# Interface Mutations in a Helical Minibinder Against a HicB Family Antitoxin

The target was a bacterial type II toxin-antitoxin system HicB family antitoxin, a class of protein that neutralizes its partner toxin, HicA. The binder was a 68-residue minibinder. All structures were computed models, and whether each mutation strengthened or weakened binding was likewise a computed prediction that no measurement has confirmed.

Target sequence: MMQYKGYAAEVEFDDSVGCLHGRVVNSGAYSIATFAATDVEGIRREFHRSIDEYLKSCEEDGIEPRRPFSGKLNVRLGPDLHQRVARSATESGLSLNSWIMQALEKSVSE

Starting binder sequence: MKKFYKGLSKSQKAYFKRQENAIEFFLDKAKNADPEAKEKLLALAKETAESMLNFRKAIRKKAEEEYQ

Predicted structure:
Amino acid sequence: MMQYKGYAAEVEFDDSVGCLHGRVVNSGAYSIATFAATDVEGIRREFHRSIDEYLKSCEEDGIEPRRPFSGKLNVRLGPDLHQRVARSATESGLSLNSWIMQALEKSVSE
Amino acid sequence: MKKFYKGLSKSQKAYFKRQENAIEFFLDKAKNADPEAKEKLLALAKETAESMLNFRKAIRKKAEEEYQ
């Protein structure tokens, strides 16, 4: 994934049409930018310019920009929960991080 | 279209024009794309348009709050 000013973008190459296209994936309910280009340098440039123009637009009108969700956070589980989650992850054949992500995904999807 | 841009700052116009250009690119490529690629490109165009409208609404709401 490309990253710029805390925003992350997923990029896909579509061989059938010969283009790269991308979207910001960590700006909340709506992607703040979608972009396309025919090469890597072009897609990176479109990404950077889209973010810069978005942030400048927000600043000029005093609009709070959709801040990027980094996907990183610190959680203190306590010893008992930590042990139970670690055991469950092992029994499922998952890393601790993967197990936690899967449990959280299930919870927010409901 | 010109009503959409009315009252926007230079930077806001540049932002929306870039997103509009992306939509036009996706729709142009979708014309002759195979069905799977076409579906993907049309979905990207739709997502972009929805995001533009949401941000345009936020701009309009902010302007109304400043003049009340």
């Amino acid at each position: 994934m490309m990253q710029y000013k805390g925003y992350a973008a997923e990029v896909e190459f579509d061989d059938s049409v010969g283009c790269l296209h991308g979207r910001v994936v960590n700006s909340g309910a709506y992607s703040i930018a979608t972009f396309a280009a025919t090469d890597v340098e072009g897609i990176r440039r479109e990404f950077h310019r889209s973010i810069d123009e978005y942030l400048k637009s927000c600043e000029e009108d005093g609009i709070e920009p959709r801040r990027p969700f980094s996907g990183k956070l610190n959680v203190r589980l306590g010893p008992d929960l930590h042990q139970r989650v670690a055991r469950s992850a092992t029994e499922s054949g998952l890393s601790l991080n993967s197990w936690i992500m899967q449990a959280l995904e299930k919870s927010v999807s409901e | 279209m010109k009503k959409f841009y009315k009252g926007l700052s230079k930077s806001q116009k540049a932002y929306f024009k870039r997103q509009e250009n992306a939509i036009e690119f996706f729709l142009d490529k979708a014309k002759n794309a195979d069905p799977e690629a076409k579906e993907k490109l049309l979905a990207l165009a739709k997502e972009t348009a929805e995001s533009m409208l949401n941000f345009r609404k936020a701009i309009r709401k902010k302007a109304e709050e400043e003049y009340q």

The site on the target combined three surfaces. Its strands offered Glu12, His21, Arg23 and a run from Ala33 to Ala37. Its helices were richly charged, with Glu46, Arg49, Glu53, Lys56, Glu60 and Asp61, and its loops contributed Val17, Tyr30 to Ile32, and Ile63. Two binder helices covered this site. In helix 1, Arg18 paired with target Glu46 and Glu53, while Phe25 and Phe26 lay against the strands. In helix 2, Lys40 paired with target Glu12, Glu47 with target Arg23, and Phe55 packed near target Tyr54 and Ile63. This design was the first current lead.

## 1. A37P + L44H

Both mutations fell in helix 2. Ala37 made only slight contact with target Asp14 and Ser16, while Leu44 packed against target His21. The pair was computed to be unfavorable, and the starting design remained the current lead. Pro37 touched the same two residues as lightly as before, and His44 still packed on His21. The contacts therefore do not explain the loss. Proline is generally poorly tolerated within helices, which may have contributed, but the two effects were not separated.

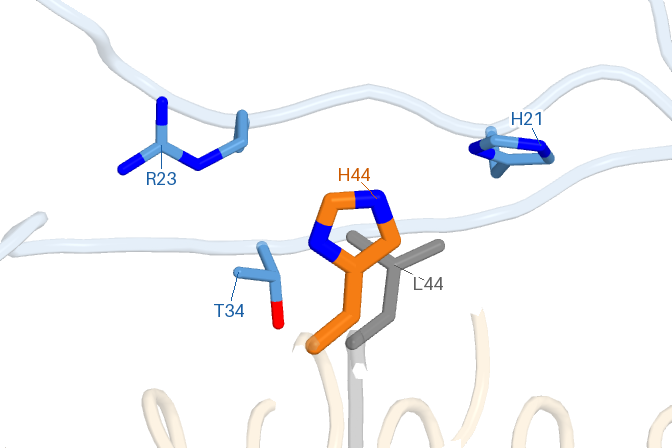
Close-up of L44H, with the old side chain in gray, the new one in orange and the target's His21, Arg23 and Thr34 in blue. In every panel, a dashed line is a polar contact in that particular model; the text goes by what most predictions agree on, which may be fewer bonds.

## 2. Y15F + K40W

Tyr15 in helix 1 hydrogen-bonded to the backbone of target Ile32 and packed on Glu53 and Tyr54. Lys40 in helix 2 formed a salt bridge with target Glu12. Together the mutations were expected to hurt binding, and the lead was unchanged. Phe15 kept the packing but had no hydroxyl with which to hydrogen-bond. Trp40 packed on target Glu12, Asp14 and His21 but could not replace the lysine's charge. Either loss could plausibly account for the result.

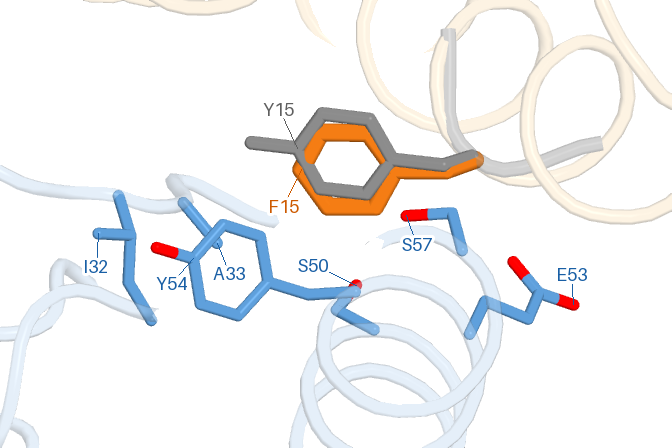
Close-up of Y15F, showing the target's Ile32, Ala33, Ser50, Glu53, Tyr54 and Ser57.

## 3. A58F

Ala58, in helix 2, sat at the margin of the site and made only slight contact with target Ile63. In the prediction, its replacement left binding about the same, so the mutation was not carried forward. Phe58 did pack on Ile63. Elsewhere, binder Lys29 gained packing on target Val17 as Leu41 lost it. The added aromatic surface probably brought little net benefit at this edge.

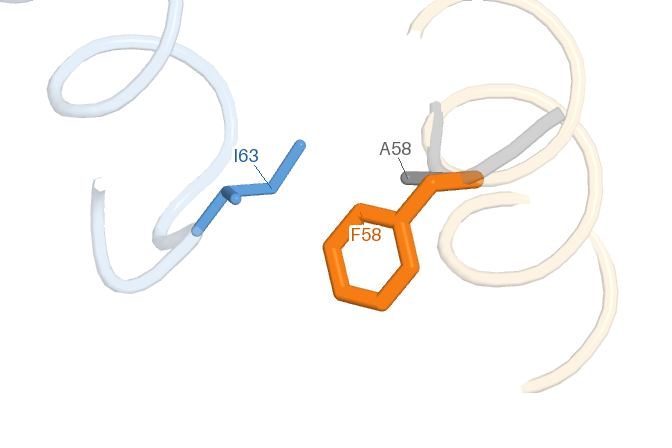
Close-up of A58F beside the target's Ile63.

## 4. S11D + R18E

Both positions lay in helix 1, facing the target's charged helices. Ser11 packed on target Lys56 and hydrogen-bonded to Glu60, with a further backbone hydrogen bond to Ser57. Arg18 bridged Glu46 and Glu53 and packed on Arg49 and Ser50. The modelled interaction became weaker, and the lead stood. Asp11 was left close to Glu60, a like charge. Glu18 gained a salt bridge with target Arg49 but lay near Glu46, also of like charge. Placing acids beside acids probably cost binding, though the share of each mutation is unknown.

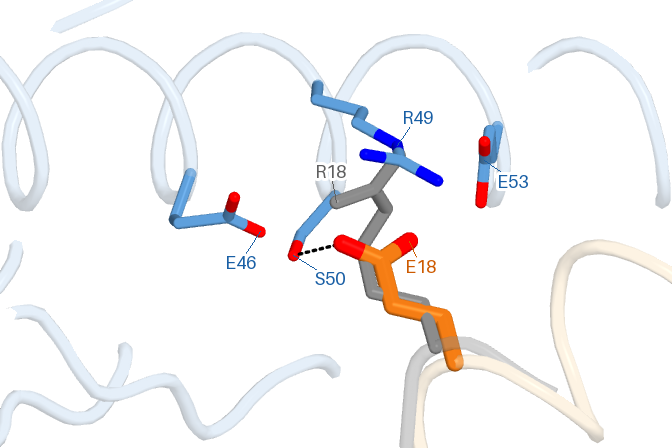
Close-up of R18E, showing the target's Glu46, Arg49, Ser50 and Glu53.

## 5. A22Q

Ala22, in helix 1, rested lightly near target Thr34 and Phe35. Lengthening it to glutamine was computed to be unfavorable, and alanine was retained. This happened even though Gln22 packed on both residues and hydrogen-bonded to the backbone of target Ala36. At the same time, binder Gln19 lost its hydrogen bond to the backbone of Thr34, and Phe26 lost its packing on His21. The larger side chain may have disturbed neighbors that were already well placed.

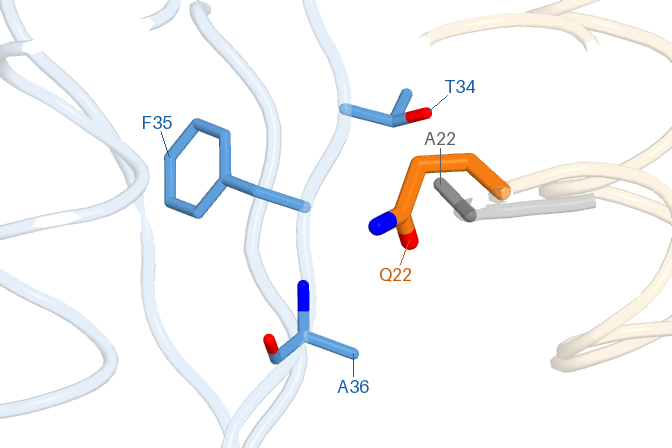
Close-up of A22Q, showing the target's Thr34, Phe35 and Ala36.

## 6. Y15H + E50S

Tyr15 again supplied its hydrogen bond to the backbone of target Ile32 and its packing on Glu53 and Tyr54. Glu50, in helix 2, made only slight contact with target Tyr30. The double mutation was expected to hurt, and neither change was kept. His15 retained packing on Tyr54 alone, while Ser50 had no lasting contact with the target. The reduced contact at position 15 is a reasonable suspect, although the pair does not isolate it.

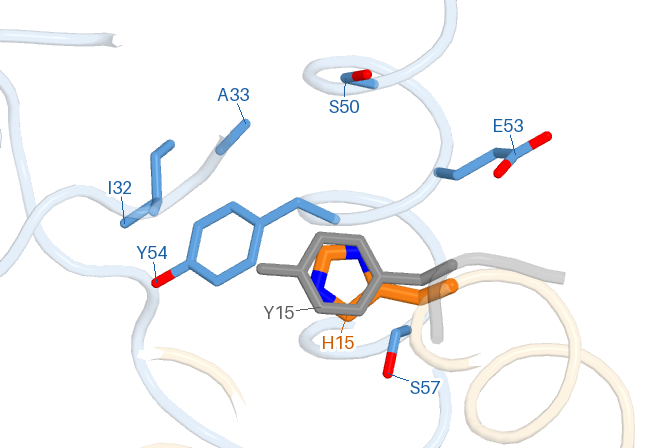
Close-up of Y15H, showing the target's Ile32, Ala33, Ser50, Glu53, Tyr54 and Ser57.

## 7. E47D

Glu47, in helix 2, packed on target Arg23 and formed a salt bridge with it. Shortening this acid by one carbon was predicted to make essentially no difference, and the current lead kept its glutamate. Asp47 held no lasting contact with the target, presumably because its side chain was too short. The salt bridge to Arg23 therefore appeared to contribute little net binding in this model.

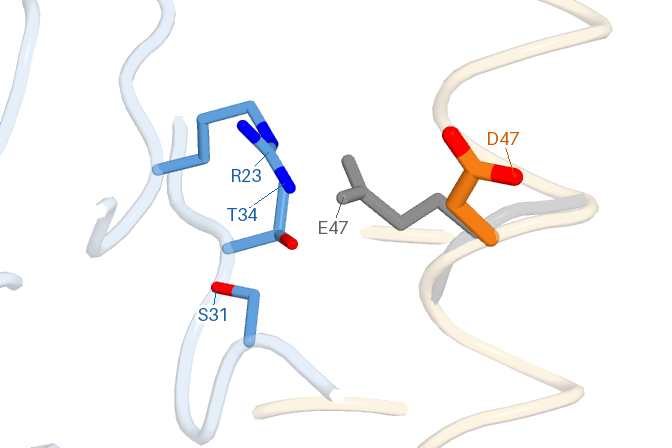
Close-up of E47D, showing the target's Arg23, Ser31 and Thr34.

## 8. E47D + I59Q

The same change at position 47 was now joined by one at Ile59, a helix 2 residue that packed on target Ile63. This candidate was computed to be unfavorable, and the lead did not change. Gln59 hydrogen-bonded to target Asp61 and packed on both Asp61 and Ile63, while Asp47 made only slight contact with Arg23. Since E47D alone had been neutral, suspicion falls on I59Q. A polar amide was probably a poor substitute for a hydrophobic side chain beside Ile63.

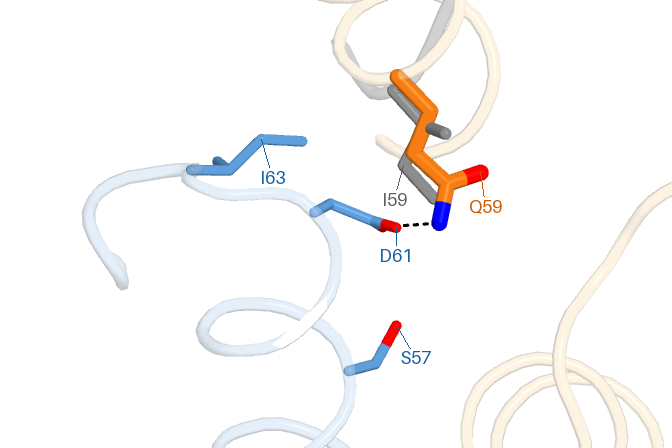
Close-up of I59Q, showing the target's Ser57, Asp61 and Ile63.

## 9. I59V

Here Ile59, with its packing on target Ile63, was trimmed to another branched hydrophobic residue. The predicted interaction was nearly unchanged, and isoleucine stayed in the lead. Val59 still packed on Ile63. Several hydrogen bonds from binder Ser9, Ser11 and Gln12 to the target's helices disappeared from the model, without any clear predicted penalty. Retaining hydrophobic character probably mattered more here than the exact size of the side chain.

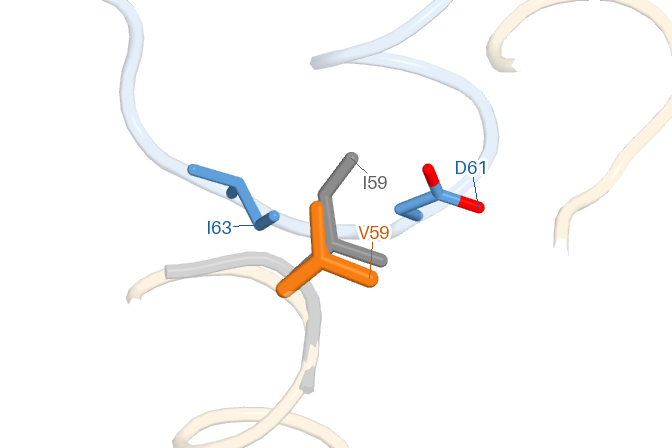
Close-up of I59V, showing the target's Asp61 and Ile63.

## 10. L44K + F55Y

Leu44 packed on target His21, and Phe55, further along helix 2, packed on target Tyr54, Ser57, Cys58 and Ile63. With both replaced, the modelled interaction weakened, and the lead was kept. Lys44 formed a salt bridge with target Glu12 and a hydrogen bond to His21. Tyr55 hydrogen-bonded to Ser57 but no longer packed on Tyr54. The new polar contacts evidently did not compensate, perhaps because both mutations put polar groups where hydrophobic ones had been.

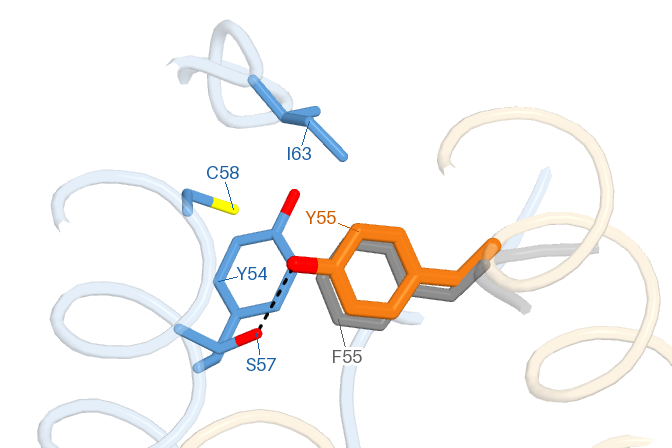
Close-up of F55Y, showing the target's Tyr54, Ser57, Cys58 and Ile63.

## 11. A14F + S51M

Ala14, in helix 1, made slight contact with target Glu53, while Ser51, in helix 2, hydrogen-bonded to the backbone of target Ser31. Exchanging both for larger hydrophobic residues was predicted to be neutral overall, so the lead remained as it was. Phe14 packed on Glu53, and Met51 packed on Ser31, Ile32 and Ala33. The gain in packing may have been offset by the lost hydrogen bond, but opposing effects of the two mutations cannot be excluded.

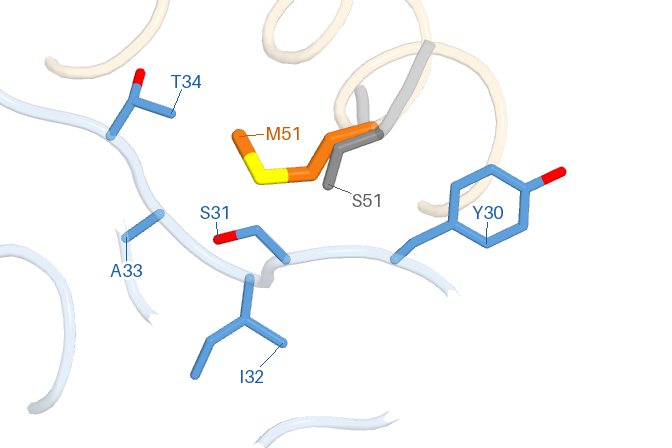
Close-up of S51M, showing the target's Tyr30, Ser31, Ile32, Ala33 and Thr34.

## 12. S51T + N54R

Ser51 was changed again, this time with Asn54, a helix 2 residue that packed on target Tyr30 and hydrogen-bonded to target Arg66. The pair was expected to help, and both mutations entered the current lead. Thr51 kept the hydrogen bond to the backbone of Ser31 and added packing on Ile32. Arg54 still packed on Tyr30 but gave up the bond to Arg66. Threonine's extra methyl group, which adds contact without removing the hydroxyl, may be part of the reason, though arginine's share is unresolved.

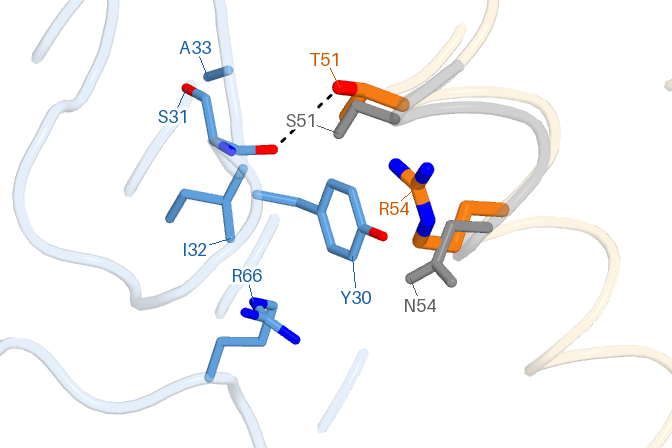
Close-up of S51T and N54R, showing the target's Tyr30, Ser31, Ile32, Ala33 and Arg66.

## 13. L44M

In the new lead, Leu44 still packed on target His21. Its replacement by methionine was computed to leave binding about level, and leucine was kept. Met44 packed on His21 and also reached Thr34, where binder Glu47 gained packing as well. One hydrophobic side chain probably served much as well as the other.

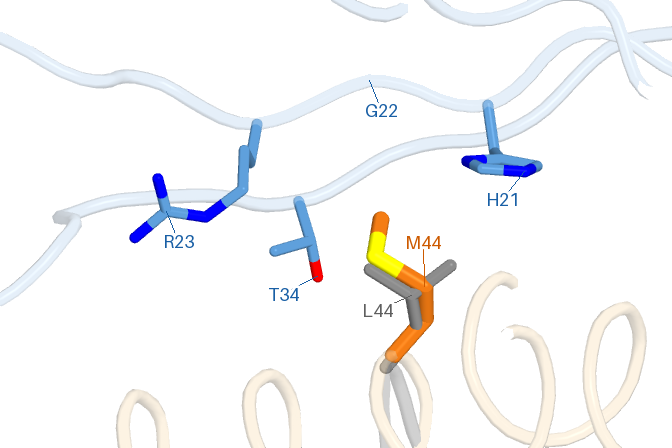
Close-up of L44M, showing the target's His21, Gly22, Arg23 and Thr34.

## 14. R18K

Arg18 formed salt bridges with target Glu46 and Glu53 and packed on Glu46, Arg49 and Ser50. Although lysine preserves the positive charge, this mutation was predicted to be strongly unfavorable, and arginine was retained. Lys18 kept the salt bridge to Glu46 but lost the one to Glu53, and binder Gln19 lost a hydrogen bond to target Ser50. The likely reason is that lysine's single amine could not serve both acids as arginine's larger charged group did.

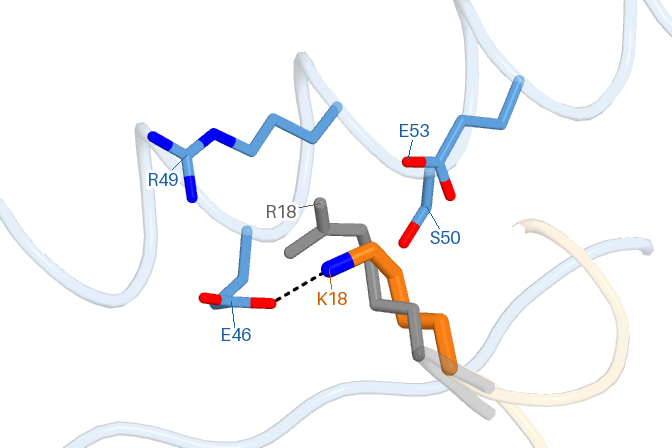
Close-up of R18K, showing the target's Glu46, Arg49, Ser50 and Glu53.

## 15. E47M + K62L

Glu47 held its salt bridge with target Arg23, and Lys62, near the end of helix 2, packed on target Asp61, Gly62 and Ile63. Replacing both charged residues was expected to hurt, and the lead was unaltered. Met47 packed on Arg23 and Ser31, whereas Leu62 packed only on Ile63. Lost charge and reduced contact at position 62 may have contributed, but this pair could not show which mutation mattered.

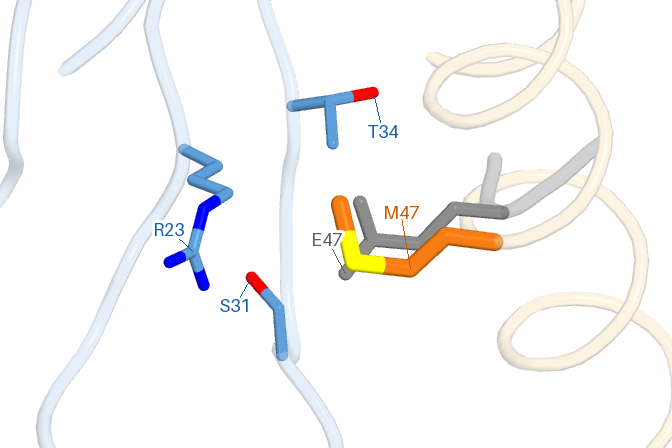
Close-up of E47M, showing the target's Arg23, Ser31 and Thr34.

## 16. S11I

Ser11 packed on target Lys56, hydrogen-bonded to Glu60 and made a backbone hydrogen bond to Ser57. Its change to isoleucine was computed to be favorable, and S11I joined the current lead. Ile11 lost those hydrogen bonds but packed on Glu53, Lys56 and Glu60. The broader hydrophobic contact, probably with the carbon chains of these charged residues, seems to have outweighed the lost polar contacts.

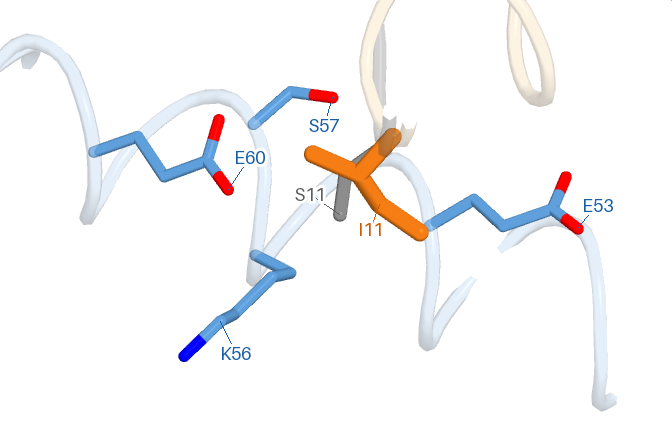
Close-up of S11I, showing the target's Glu53, Lys56, Ser57 and Glu60.

## 17. K62L

Lys62 was now changed alone, from the same packing on target Asp61, Gly62 and Ile63. The modelled interaction again became weaker, and lysine was kept. Leu62 packed on the same three residues, so the listed contacts show no difference. The most plausible explanation is the loss of a positive charge near the acidic Asp61.

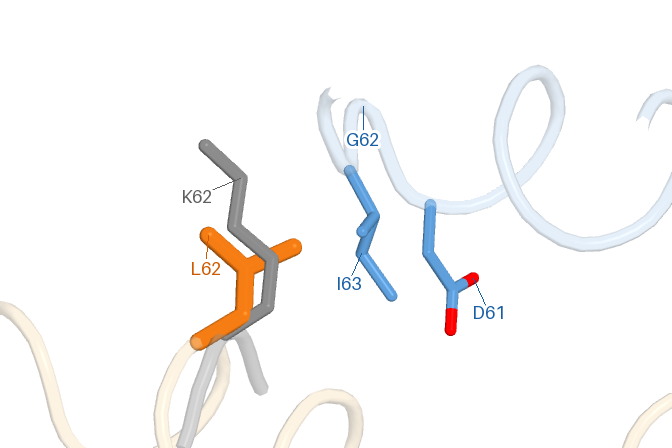
Close-up of K62L, showing the target's Asp61, Gly62 and Ile63.

## 18. A37S + E66R

Ala37 made slight contact with target Asp14 and Ser16, and Glu66, near the binder's C-terminus, did the same with target Asp61. Together the mutations were expected to help, and both were carried into the lead. Ser37 hydrogen-bonded to Asp14 and Ser16. Arg66 formed a salt bridge with Asp61 and a hydrogen bond to its backbone. Replacing an acid with a base beside Asp61 is a likely source of benefit, but the contribution of Ser37 was not isolated.

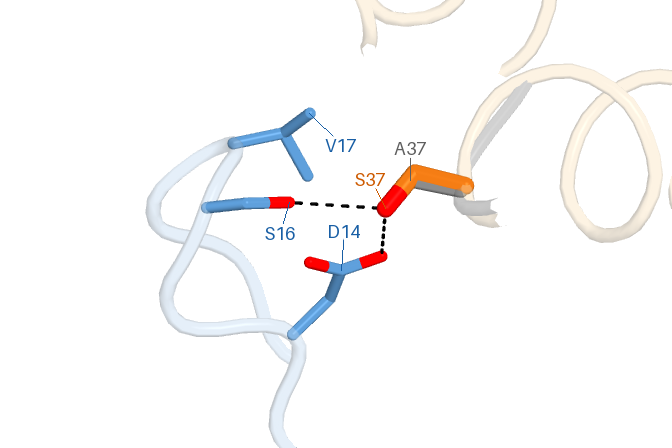
Close-up of A37S, showing the target's Asp14, Ser16 and Val17.

## The final design

This last candidate was the overall best. It carried S11I, A37S, S51T, N54R and E66R, and its predicted binding was far better than that of the starting design.

Final binder sequence: MKKFYKGLSKIQKAYFKRQENAIEFFLDKAKNADPESKEKLLALAKETAETMLRFRKAIRKKAEERYQ

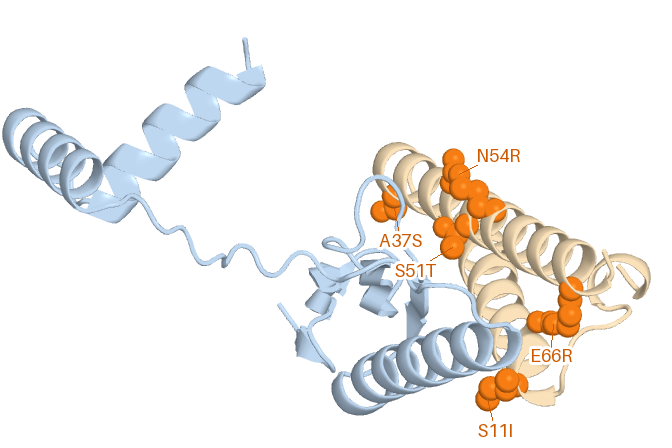
The whole final complex, with the target in pale blue, the binder in pale orange and the side chains that differ from the start as orange spheres.

## What this target wants from a binder

The predictions favored, above all, arginine at position 18, facing target Glu46 and Glu53. Even lysine was computed to be much worse, and an acid there appeared in a losing pair. Basic residues also suited the surroundings of target Asp61: Lys62 was better than leucine when tested alone, and Arg66 was part of a favorable pair.

Hydrophobic side chains were preferred at three positions. Isoleucine at 11 improved on serine, isoleucine and valine were equivalent at 59, and leucine and methionine were equivalent at 44. Polar replacements at 59 and 44 occurred only in losing pairs, so the case against them is suggestive, and stronger at 59. Phe55 and Tyr15 are also best kept, with the same caution. Position 22 favored a small residue, since glutamine was unfavorable despite its added contacts.

Near target Ser31 and Ile32, threonine at 51 combined a hydrogen bond with packing, but its benefit was never separated from that of Arg54. Serine at 37 likewise won only alongside Arg66, and proline there lost in a pair. The salt bridge from Glu47 to target Arg23 seemed dispensable, as aspartate did equally well without it.

The predictions therefore advise against placing acids beside target Glu46 or Glu60, removing positive charge near Asp61, or judging a mutation by added contacts alone.